Engineer: The target is an RNA polymerase sigma-70 region 2 domain-containing protein from Deinococcus: MSIVSHVELGADAPLDVHAALLHDMVASKGSDMTACIQTFHRLLFALAARYPFPDPEEAVYLALSDIRHCCPGWTSSRLPAKVWVLAVAKRRFDQVARVNPSDERC

The starting nanobody, numbered sequentially, is: QVQLQESGGGLVQPGGSLRLSCAASGRTISSYLMSWFRQAPGKEREFVAVAPPPGFLTFYADSVQGRFTVSRDDAKNTVYLQMNSLKPEDTAVYYCAIYSQTPLGIKVDYWGQGTQVTVSA

Co-folded model of the target and the binder:
């Protein structure tokens, strides 16, 4: 049996591609970092652009690591997947911005 | 201790409007994610809307998109839900929630007590 004909890629018609990834990551306990990057990369860089990061790529990788490790908490939050992902990333970016402010350190 | 108190619920006819308020005490809401949820009889509590801190987008459940509007007034420490074009299926107890960080993510820290909204001809 094949269900490939029922899957349409490349369109925005699948409402919950982000939720589908988070479900898979919860089941795998965050084992697939590549899929996490591919799915959330654009969202995270868009958020990171609102911060004065000298290395936004490093901040995004830290946020992706948090999402991967924290994904069991997504279901209990009851938030839509994109909202949850952005909230976790914001927490990380706020922490990174506090440690490395735009002002000179000590 | 944080407390969330919803108000503004009531009985309304289909097509009517209500404005819900969620007043917070014990914590300034300005930097916290807050959300509205609802629970209809015999159903699980479901997401309605998120009121993110300034600079983030607001999100709505598909079932309320275009009819409900969330807002926040950080000076009054209050979040609002404007509910227009109400339908019988909007009948539920409405709750607000405030989120906090945990070592492994974010979670709902406190729920409000809820306010009943009944849409009935």
């Amino acid at each position: 049996m094949s269900i490939v004909s029922h899957v349409e890629l490349g369109a925005d018609a699948p409402l919950d591609v982000h939720a589908a990834l988070l479900h898979d990551m919860v089941a795998s306990k965050g084992s697939d970092m590549t899929a996490c990057i591919q799915t959330f990369h654009r969202l995270l860089f868009a958020l990171a652009a609102r911060y004065p990061f000298p290395d936004p790529e490093e901040a995004v990788y830290l946020a992706l690591s948090d999402i991967r490790h924290c994904c069991p908490g997504w279901t209990s939050s009851r938030l839509p997947a994109k909202v949850w992902v952005l909230a976790v990333a914001k927490r990380r970016f706020d922490q990174v911005a506090r440690v490395n402010p735009s002002d000179e350190r000590c | 201790q944080v407390q969330l108190q919803e108000s503004g619920g009531g009985l309304v006819q289909p097509g009517g409007s209500l404005r819900l308020s969620c007043a917070a005490s014990g914590r300034t809401i300005s930097s916290y994610l807050m959300s509205w949820f609802r629970q209809a009889p015999g159903k699980e509590r479901e997401f309605v809307a998120v009121a993110p801190p300034p600079g983030f987008l607001t999100f709505y459940a598909d079932s309320v998109q275009g009819r409900f509007t969330v807002s926040r007034d950080d000076a009054k420490n209050t979040v609002y839900l404007q509910m227009n074009s109400l339908k019988p299926e909007d009948t539920a107890v409405y709750y607000c929630a405030i989120y906090s960080q945990t070592p492994l993510g974010i979670k709902v820290d406190y729920w409000g007590q809820g306010t009943q909204v009944t849409v009935s001809a």

Analyst: All structures and binding changes here are computed by a model, not measured in a lab.

Engineer: What do Tyr99Asn, Pro103Ser and Leu104Ile do together in CDR3?

Analyst: Tyr99 packs against target Leu79. Pro103 and Leu104 graze target Arg91, and Leu104 also brushes target Cys70. Predicted affinity falls, and no reliable pose emerges. Losing the aromatic ring may matter, but the mutations can't be separated. The start remains the reference.

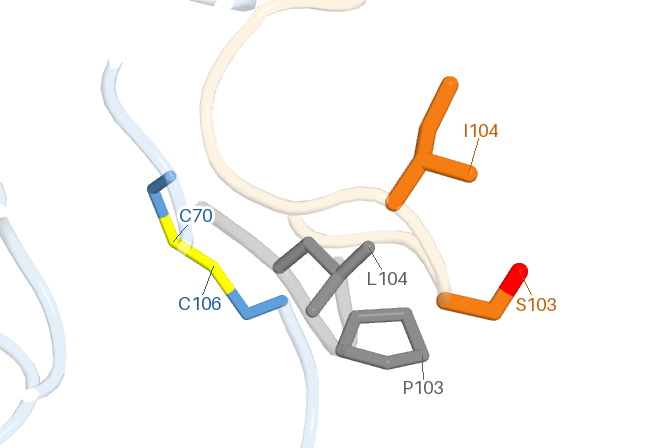
Leu104Ile and Pro103Ser near target Cys70 and Cys106, with old side chains gray, new ones orange and target residues blue. Only one of the repeated predictions is pictured each time, with dashes for its possible hydrogen bonds; the text counts only contacts that most of the models share.

Engineer: How about Phe56Ile in CDR2?

Analyst: Phe56 rests on target Lys90. Predicted affinity holds steady, so the reference stands. Isoleucine touches target Leu86 and Lys90, suggesting that a ring is dispensable here.

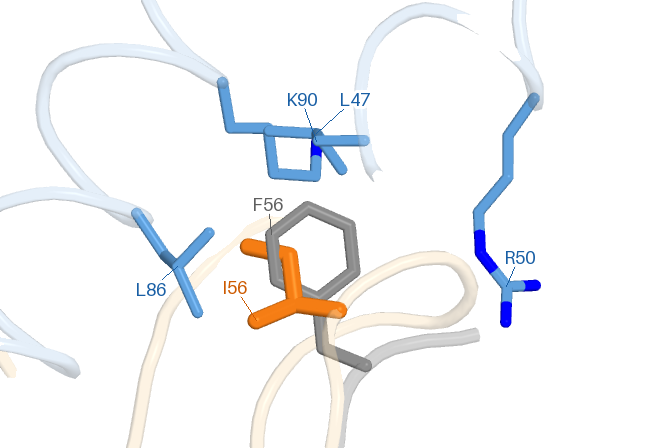
Phe56Ile with target Leu47, Arg50, Leu86 and Lys90.

Engineer: And Leu104Pro?

Analyst: Leu104 only skims target Cys70 and Arg91. Predicted affinity rises, making this the reference. Proline meets target Cys106, while binder Pro53 gains target Lys90 and binder Ile106 gains target Val88. Binder Thr102 loses its hydrogen bond to target Arg91's backbone or side chain, but proline may compensate by stiffening CDR3 in a useful shape.

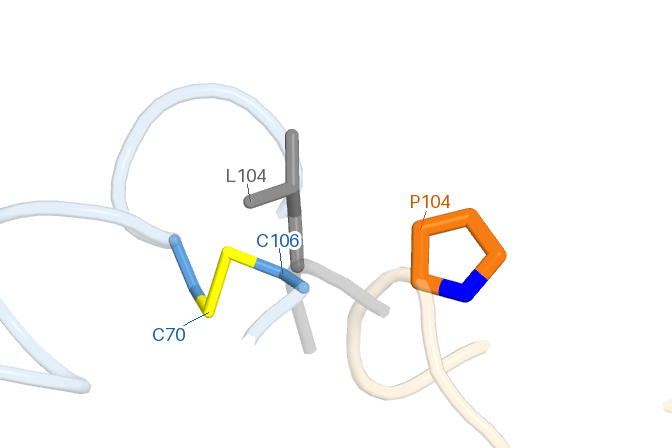
Leu104Pro with target Cys70 and Cys106.

Engineer: What if Gly55Ala, Phe56Val and Tyr99Asp come together?

Analyst: Gly55 grazes target Leu47 and Arg50, and Phe56 now covers target Leu86, Ala87 and Lys90. Tyr99 lies on target Leu79 and hydrogen-bonds to target Ser77's backbone. Predicted affinity falls, with no dependable pose. Aspartate probably can't match tyrosine's reach and packing, though the CDR2 mutations may contribute.

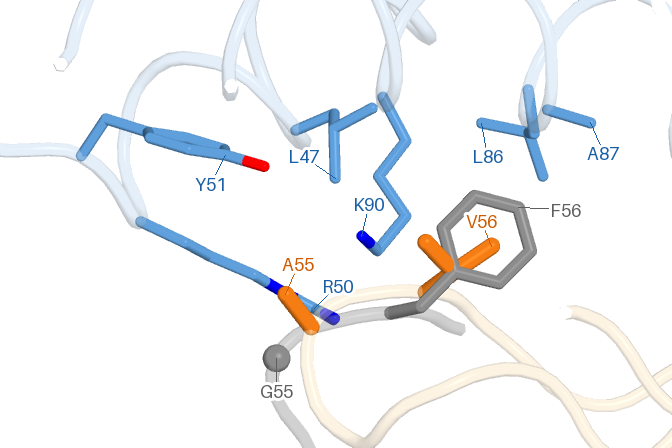
Phe56Val and Gly55Ala near target Leu47, Arg50, Leu86 and Lys90.

Engineer: What happens with Leu33Ser in CDR1?

Analyst: Leu33 makes only glancing contact with target Ala87. Predicted affinity falls sharply, and the model finds no convincing pose. That contact doesn't explain the loss; perhaps leucine supports the neighboring binding loops.

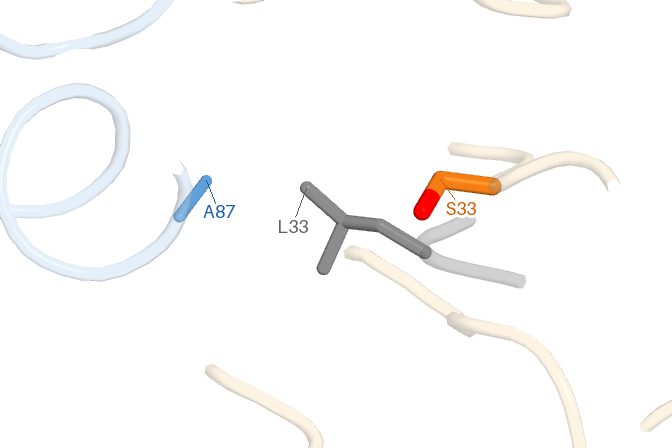
Leu33Ser beside target Ala87.

Engineer: Does Phe56Trp change anything?

Analyst: Phe56 sits against target Leu86, Ala87 and Lys90. Predicted affinity is essentially unchanged, and the reference stays. Tryptophan keeps target Lys90 and reaches target Leu47, so the position seems to accept different large hydrophobic groups.

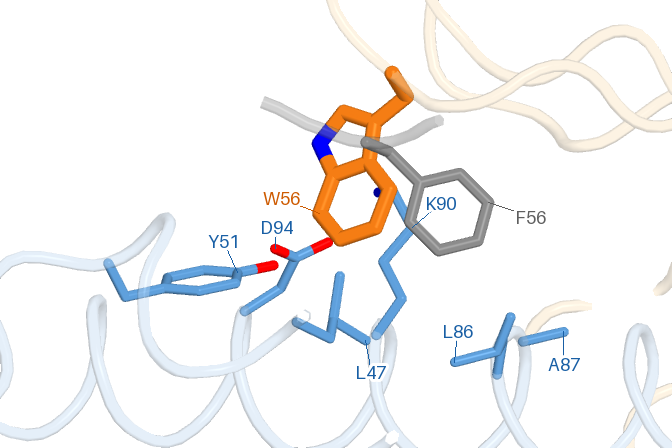
Phe56Trp with target Leu47, Leu86, Ala87 and Lys90.

Engineer: What about combining Phe56Ile, Pro104Ile and Ile106Gln?

Analyst: Phe56 has those same partners, Pro104 touches target Cys106, and Ile106 nestles among target Trp84, Ala87, Val88 and Arg91. Predicted affinity falls steeply, leaving no trustworthy pose. Phe56Ile was tolerated earlier, so suspicion rests on losing the proline, putting a polar amide in a hydrophobic patch, or both.

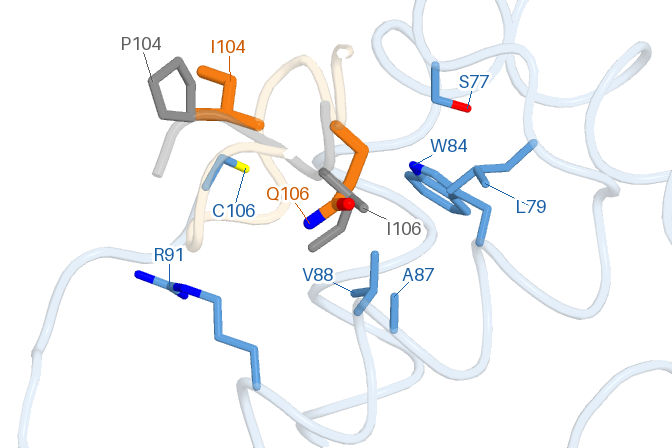
Ile106Gln and Pro104Ile near target Trp84, Ala87, Val88, Arg91 and Cys106.

Engineer: And Pro52Phe in CDR2?

Analyst: Pro52 has no consistent target contact. Here predicted affinity rises, and this design becomes the reference. The pose shifts, with phenylalanine lying across target Val83, Leu86, Ala87 and Lys90. Binder Pro53 gains a backbone hydrogen bond with target Lys90, which binder Phe56 releases. The ring probably fills unused space against this largely nonpolar helix face.

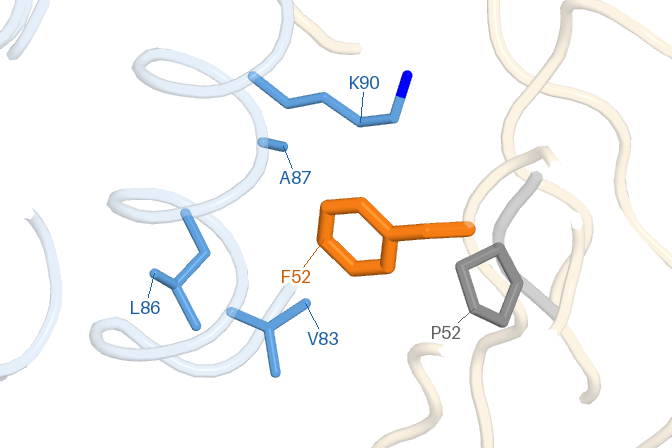
Pro52Phe with target Val83, Leu86, Ala87 and Lys90.

Engineer: How do Gln101Met, Pro103Arg and Asp109Ile fare?

Analyst: Gln101 brushes target Arg91, Pro103 contacts target Glu104, and Asp109 has no stable partner. Predicted affinity rises, and all three carry forward into the reference. In a shifted pose, Met101 packs against target Ala87 and Lys90, Arg103 forms a backbone hydrogen bond with target Arg91, and Ile109 stays unengaged. Binder Tyr99 adds packing with target Ser77, and binder Pro104 with target Asp66 and Arg91. CDR3 seems better seated, but no single mutation can be credited.

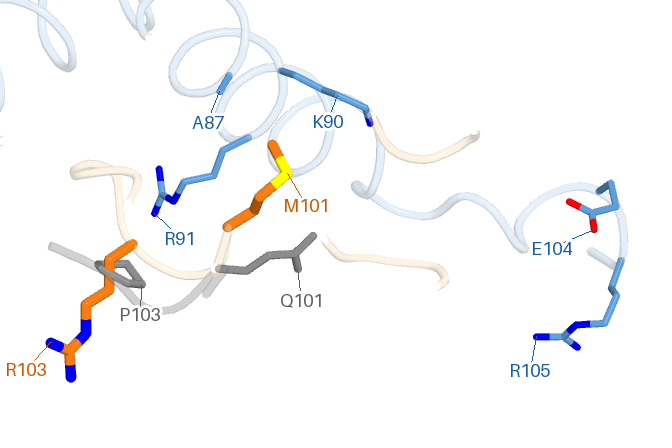
Pro103Arg and Gln101Met with target Ala87, Lys90, Arg91 and Glu104.

Engineer: What does Tyr99His do?

Analyst: Tyr99 touches target Ser77 and Leu79 and hydrogen-bonds to that serine's backbone. Predicted affinity falls. Histidine retains only target Leu79, and despite new contacts elsewhere, binder Met101 loses its packing. The shorter side chain likely can't reach the backbone as tyrosine's hydroxyl can.

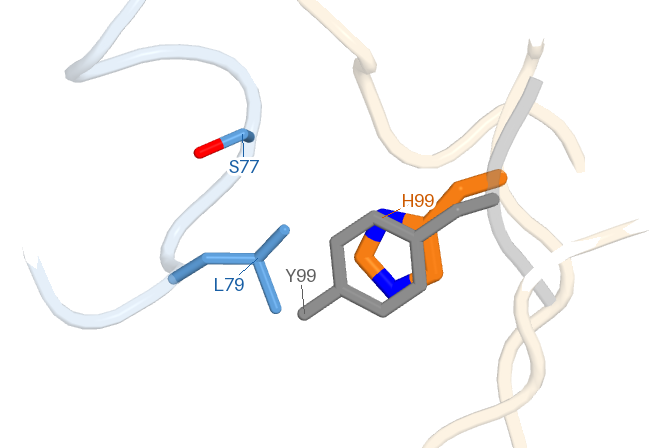
Tyr99His with target Ser77 and Leu79.

Engineer: And Ile106Arg?

Analyst: Ile106 sits on target Ala87 and Val88. There is a large fall in predicted affinity. The pose moves, arginine finds no lasting contact, and binder Met101 loses target Ala87 and Lys90. A long, charged side chain probably suits this nonpolar spot poorly, especially near target Arg91.

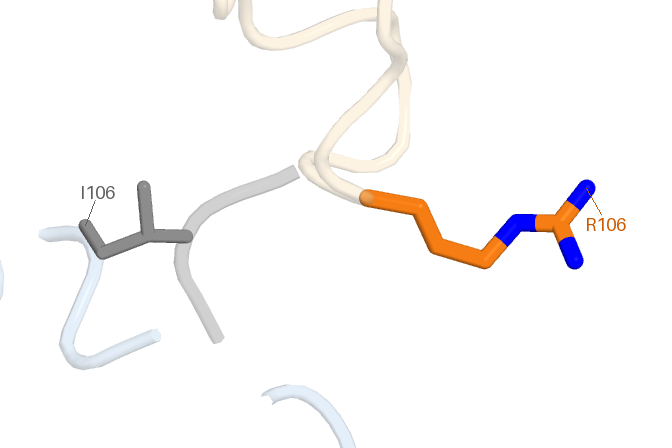
Ile106Arg, with the old binder laid onto the new pose and no target residue close enough to draw.

Engineer: What about Tyr99Met, Met101Asp and Ile106Gln together?

Analyst: Tyr99 holds target Ser77 and Leu79, Met101 target Ala87 and Lys90, and Ile106 target Ala87 and Val88. Predicted affinity falls a long way. In the altered pose, Met99 keeps only target Leu79, Asp101 grazes target Arg91, and Gln106 skims target Gly73, Ser76, Ser77 and Trp84. The lost hydrogen bond and hydrophobic packing may all contribute.

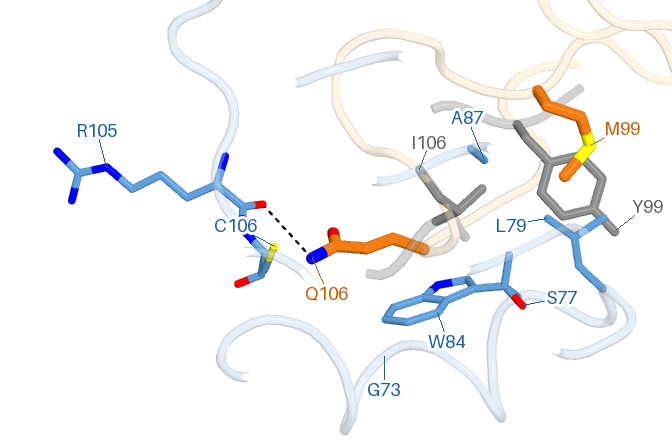
Ile106Gln and Tyr99Met near target Gly73, Ser77, Leu79, Trp84 and Ala87.

Engineer: How does Met101Trp compare?

Analyst: Met101 lies against target Ala87 and Lys90. With this mutation, predicted affinity falls. Tryptophan contacts target Val88 and Arg91 instead, the pose shifts, and binder Tyr99 and Pro104 lose some packing. The rigid ring may be too bulky for methionine's place.

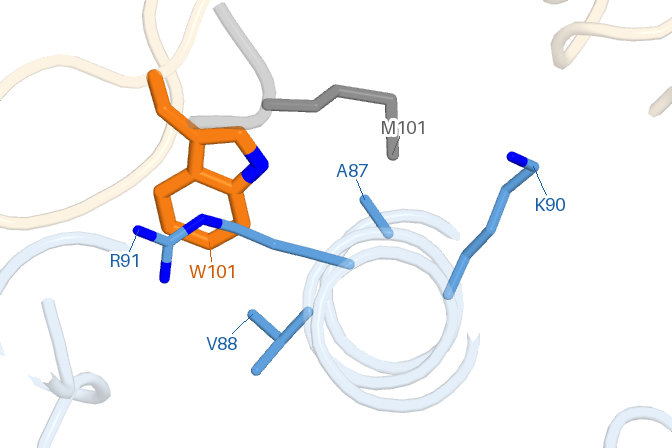
Met101Trp with target Ala87, Val88, Lys90 and Arg91.

Engineer: And Phe52Val?

Analyst: Phe52 spans target Val83, Leu86, Ala87 and Lys90. The model predicts that affinity falls. Valine reaches only target Leu47 and Leu86, and binder Phe56 loses target Arg50. Being hydrophobic is apparently not enough without the ring's breadth.

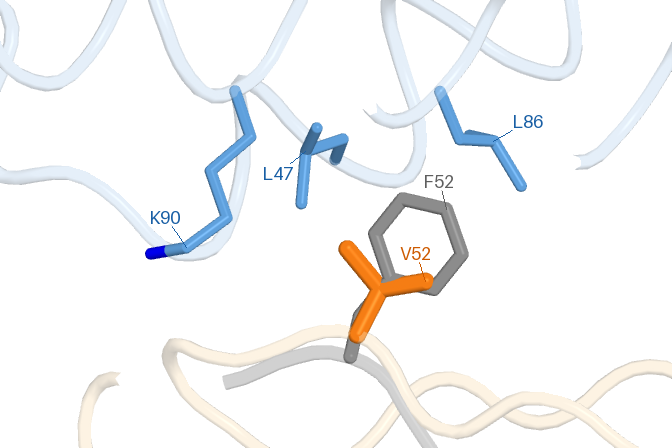
Phe52Val near target Leu47, Leu86 and Lys90, with the old binder laid onto the new pose.

Engineer: What comes of Phe52Leu, Pro53Gly and Phe59Tyr?

Analyst: Phe52 covers that same patch, Pro53 packs and hydrogen-bonds with target Lys90, and Phe59 meets target Lys82, Val83 and Leu86. Predicted affinity falls. Leu52 keeps only target Ala87, Gly53 disengages, and Tyr59 trades target Leu86 for Pro80. A smaller residue at 52 fits the valine result, though glycine may also loosen the loop.

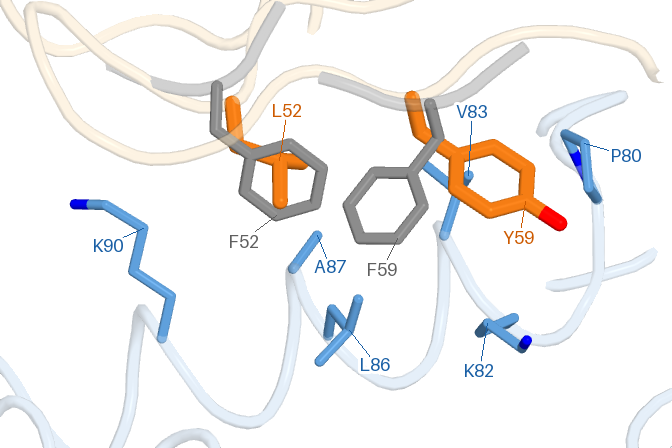
Phe52Leu and Phe59Tyr with target Pro80, Lys82, Val83, Leu86, Ala87 and Lys90.

Engineer: And Met101Leu with Thr102Ser and Gly105Ser?

Analyst: Met101 contacts target Ala87 and Lys90, Thr102 grazes target Arg91, and Gly105 brushes target Cys70. Predicted affinity stays about level, so the reference is kept. The pose shifts, but Leu101 preserves methionine's partners, suggesting a similar aliphatic chain can serve. Ser102 has no steady contact, and Ser105 skims target Arg91.

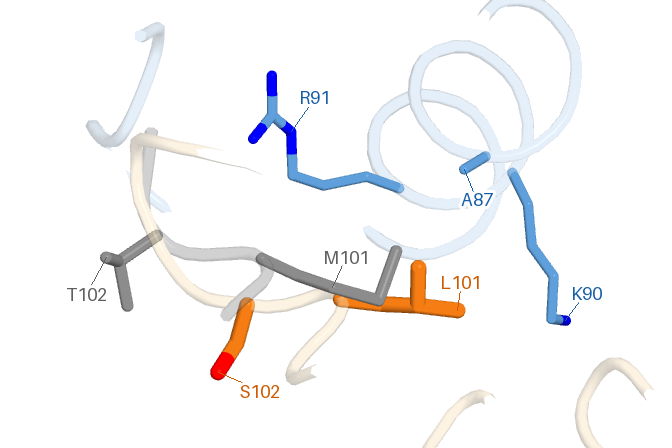
Met101Leu and Thr102Ser with target Ala87, Lys90 and Arg91.

Engineer: Which design comes out best overall?

Analyst: The one carrying Pro52Phe, Gln101Met, Pro103Arg, Leu104Pro and Asp109Ile. Its modelled interface is confident, and its predicted affinity is far above the start's: QVQLQESGGGLVQPGGSLRLSCAASGRTISSYLMSWFRQAPGKEREFVAVAFPPGFLTFYADSVQGRFTVSRDDAKNTVYLQMNSLKPEDTAVYYCAIYSMTRPGIKVIYWGQGTQVTVSA

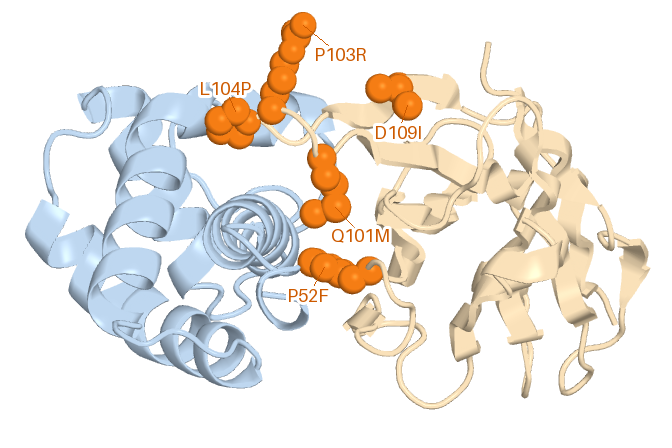
The whole final complex, with the target pale blue, the binder pale orange and side chains that differ from the start as orange spheres.

Engineer: So what does this target want from a binder?

Analyst: The predictions favor hydrophobic cover for the target helix from Val83 to Arg91. On the binder, that means a broad aromatic ring at 52, a medium aliphatic chain such as methionine or leucine at 101, and isoleucine at 106. They also favor proline at 104, leucine at 33, and tyrosine at 99 to hold target Ser77 and Leu79.

Binder Pro53 and Arg103 add backbone hydrogen bonds with target Lys90 and Arg91. Framework Phe37, Phe47 and Trp111 cover the target's Arg78 to Pro80 loop, and binder Val50 and Phe59 meet target Val83, though none of these is varied alone. Binder position 56 appears tolerant of large hydrophobic residues.

On the binder, the predictions argue against shrinking 52 or 33, replacing Tyr99, putting tryptophan at 101, or placing arginine at 106. Polar substitutions at 101 and 106 also look unfavorable, although that evidence comes from combined mutations.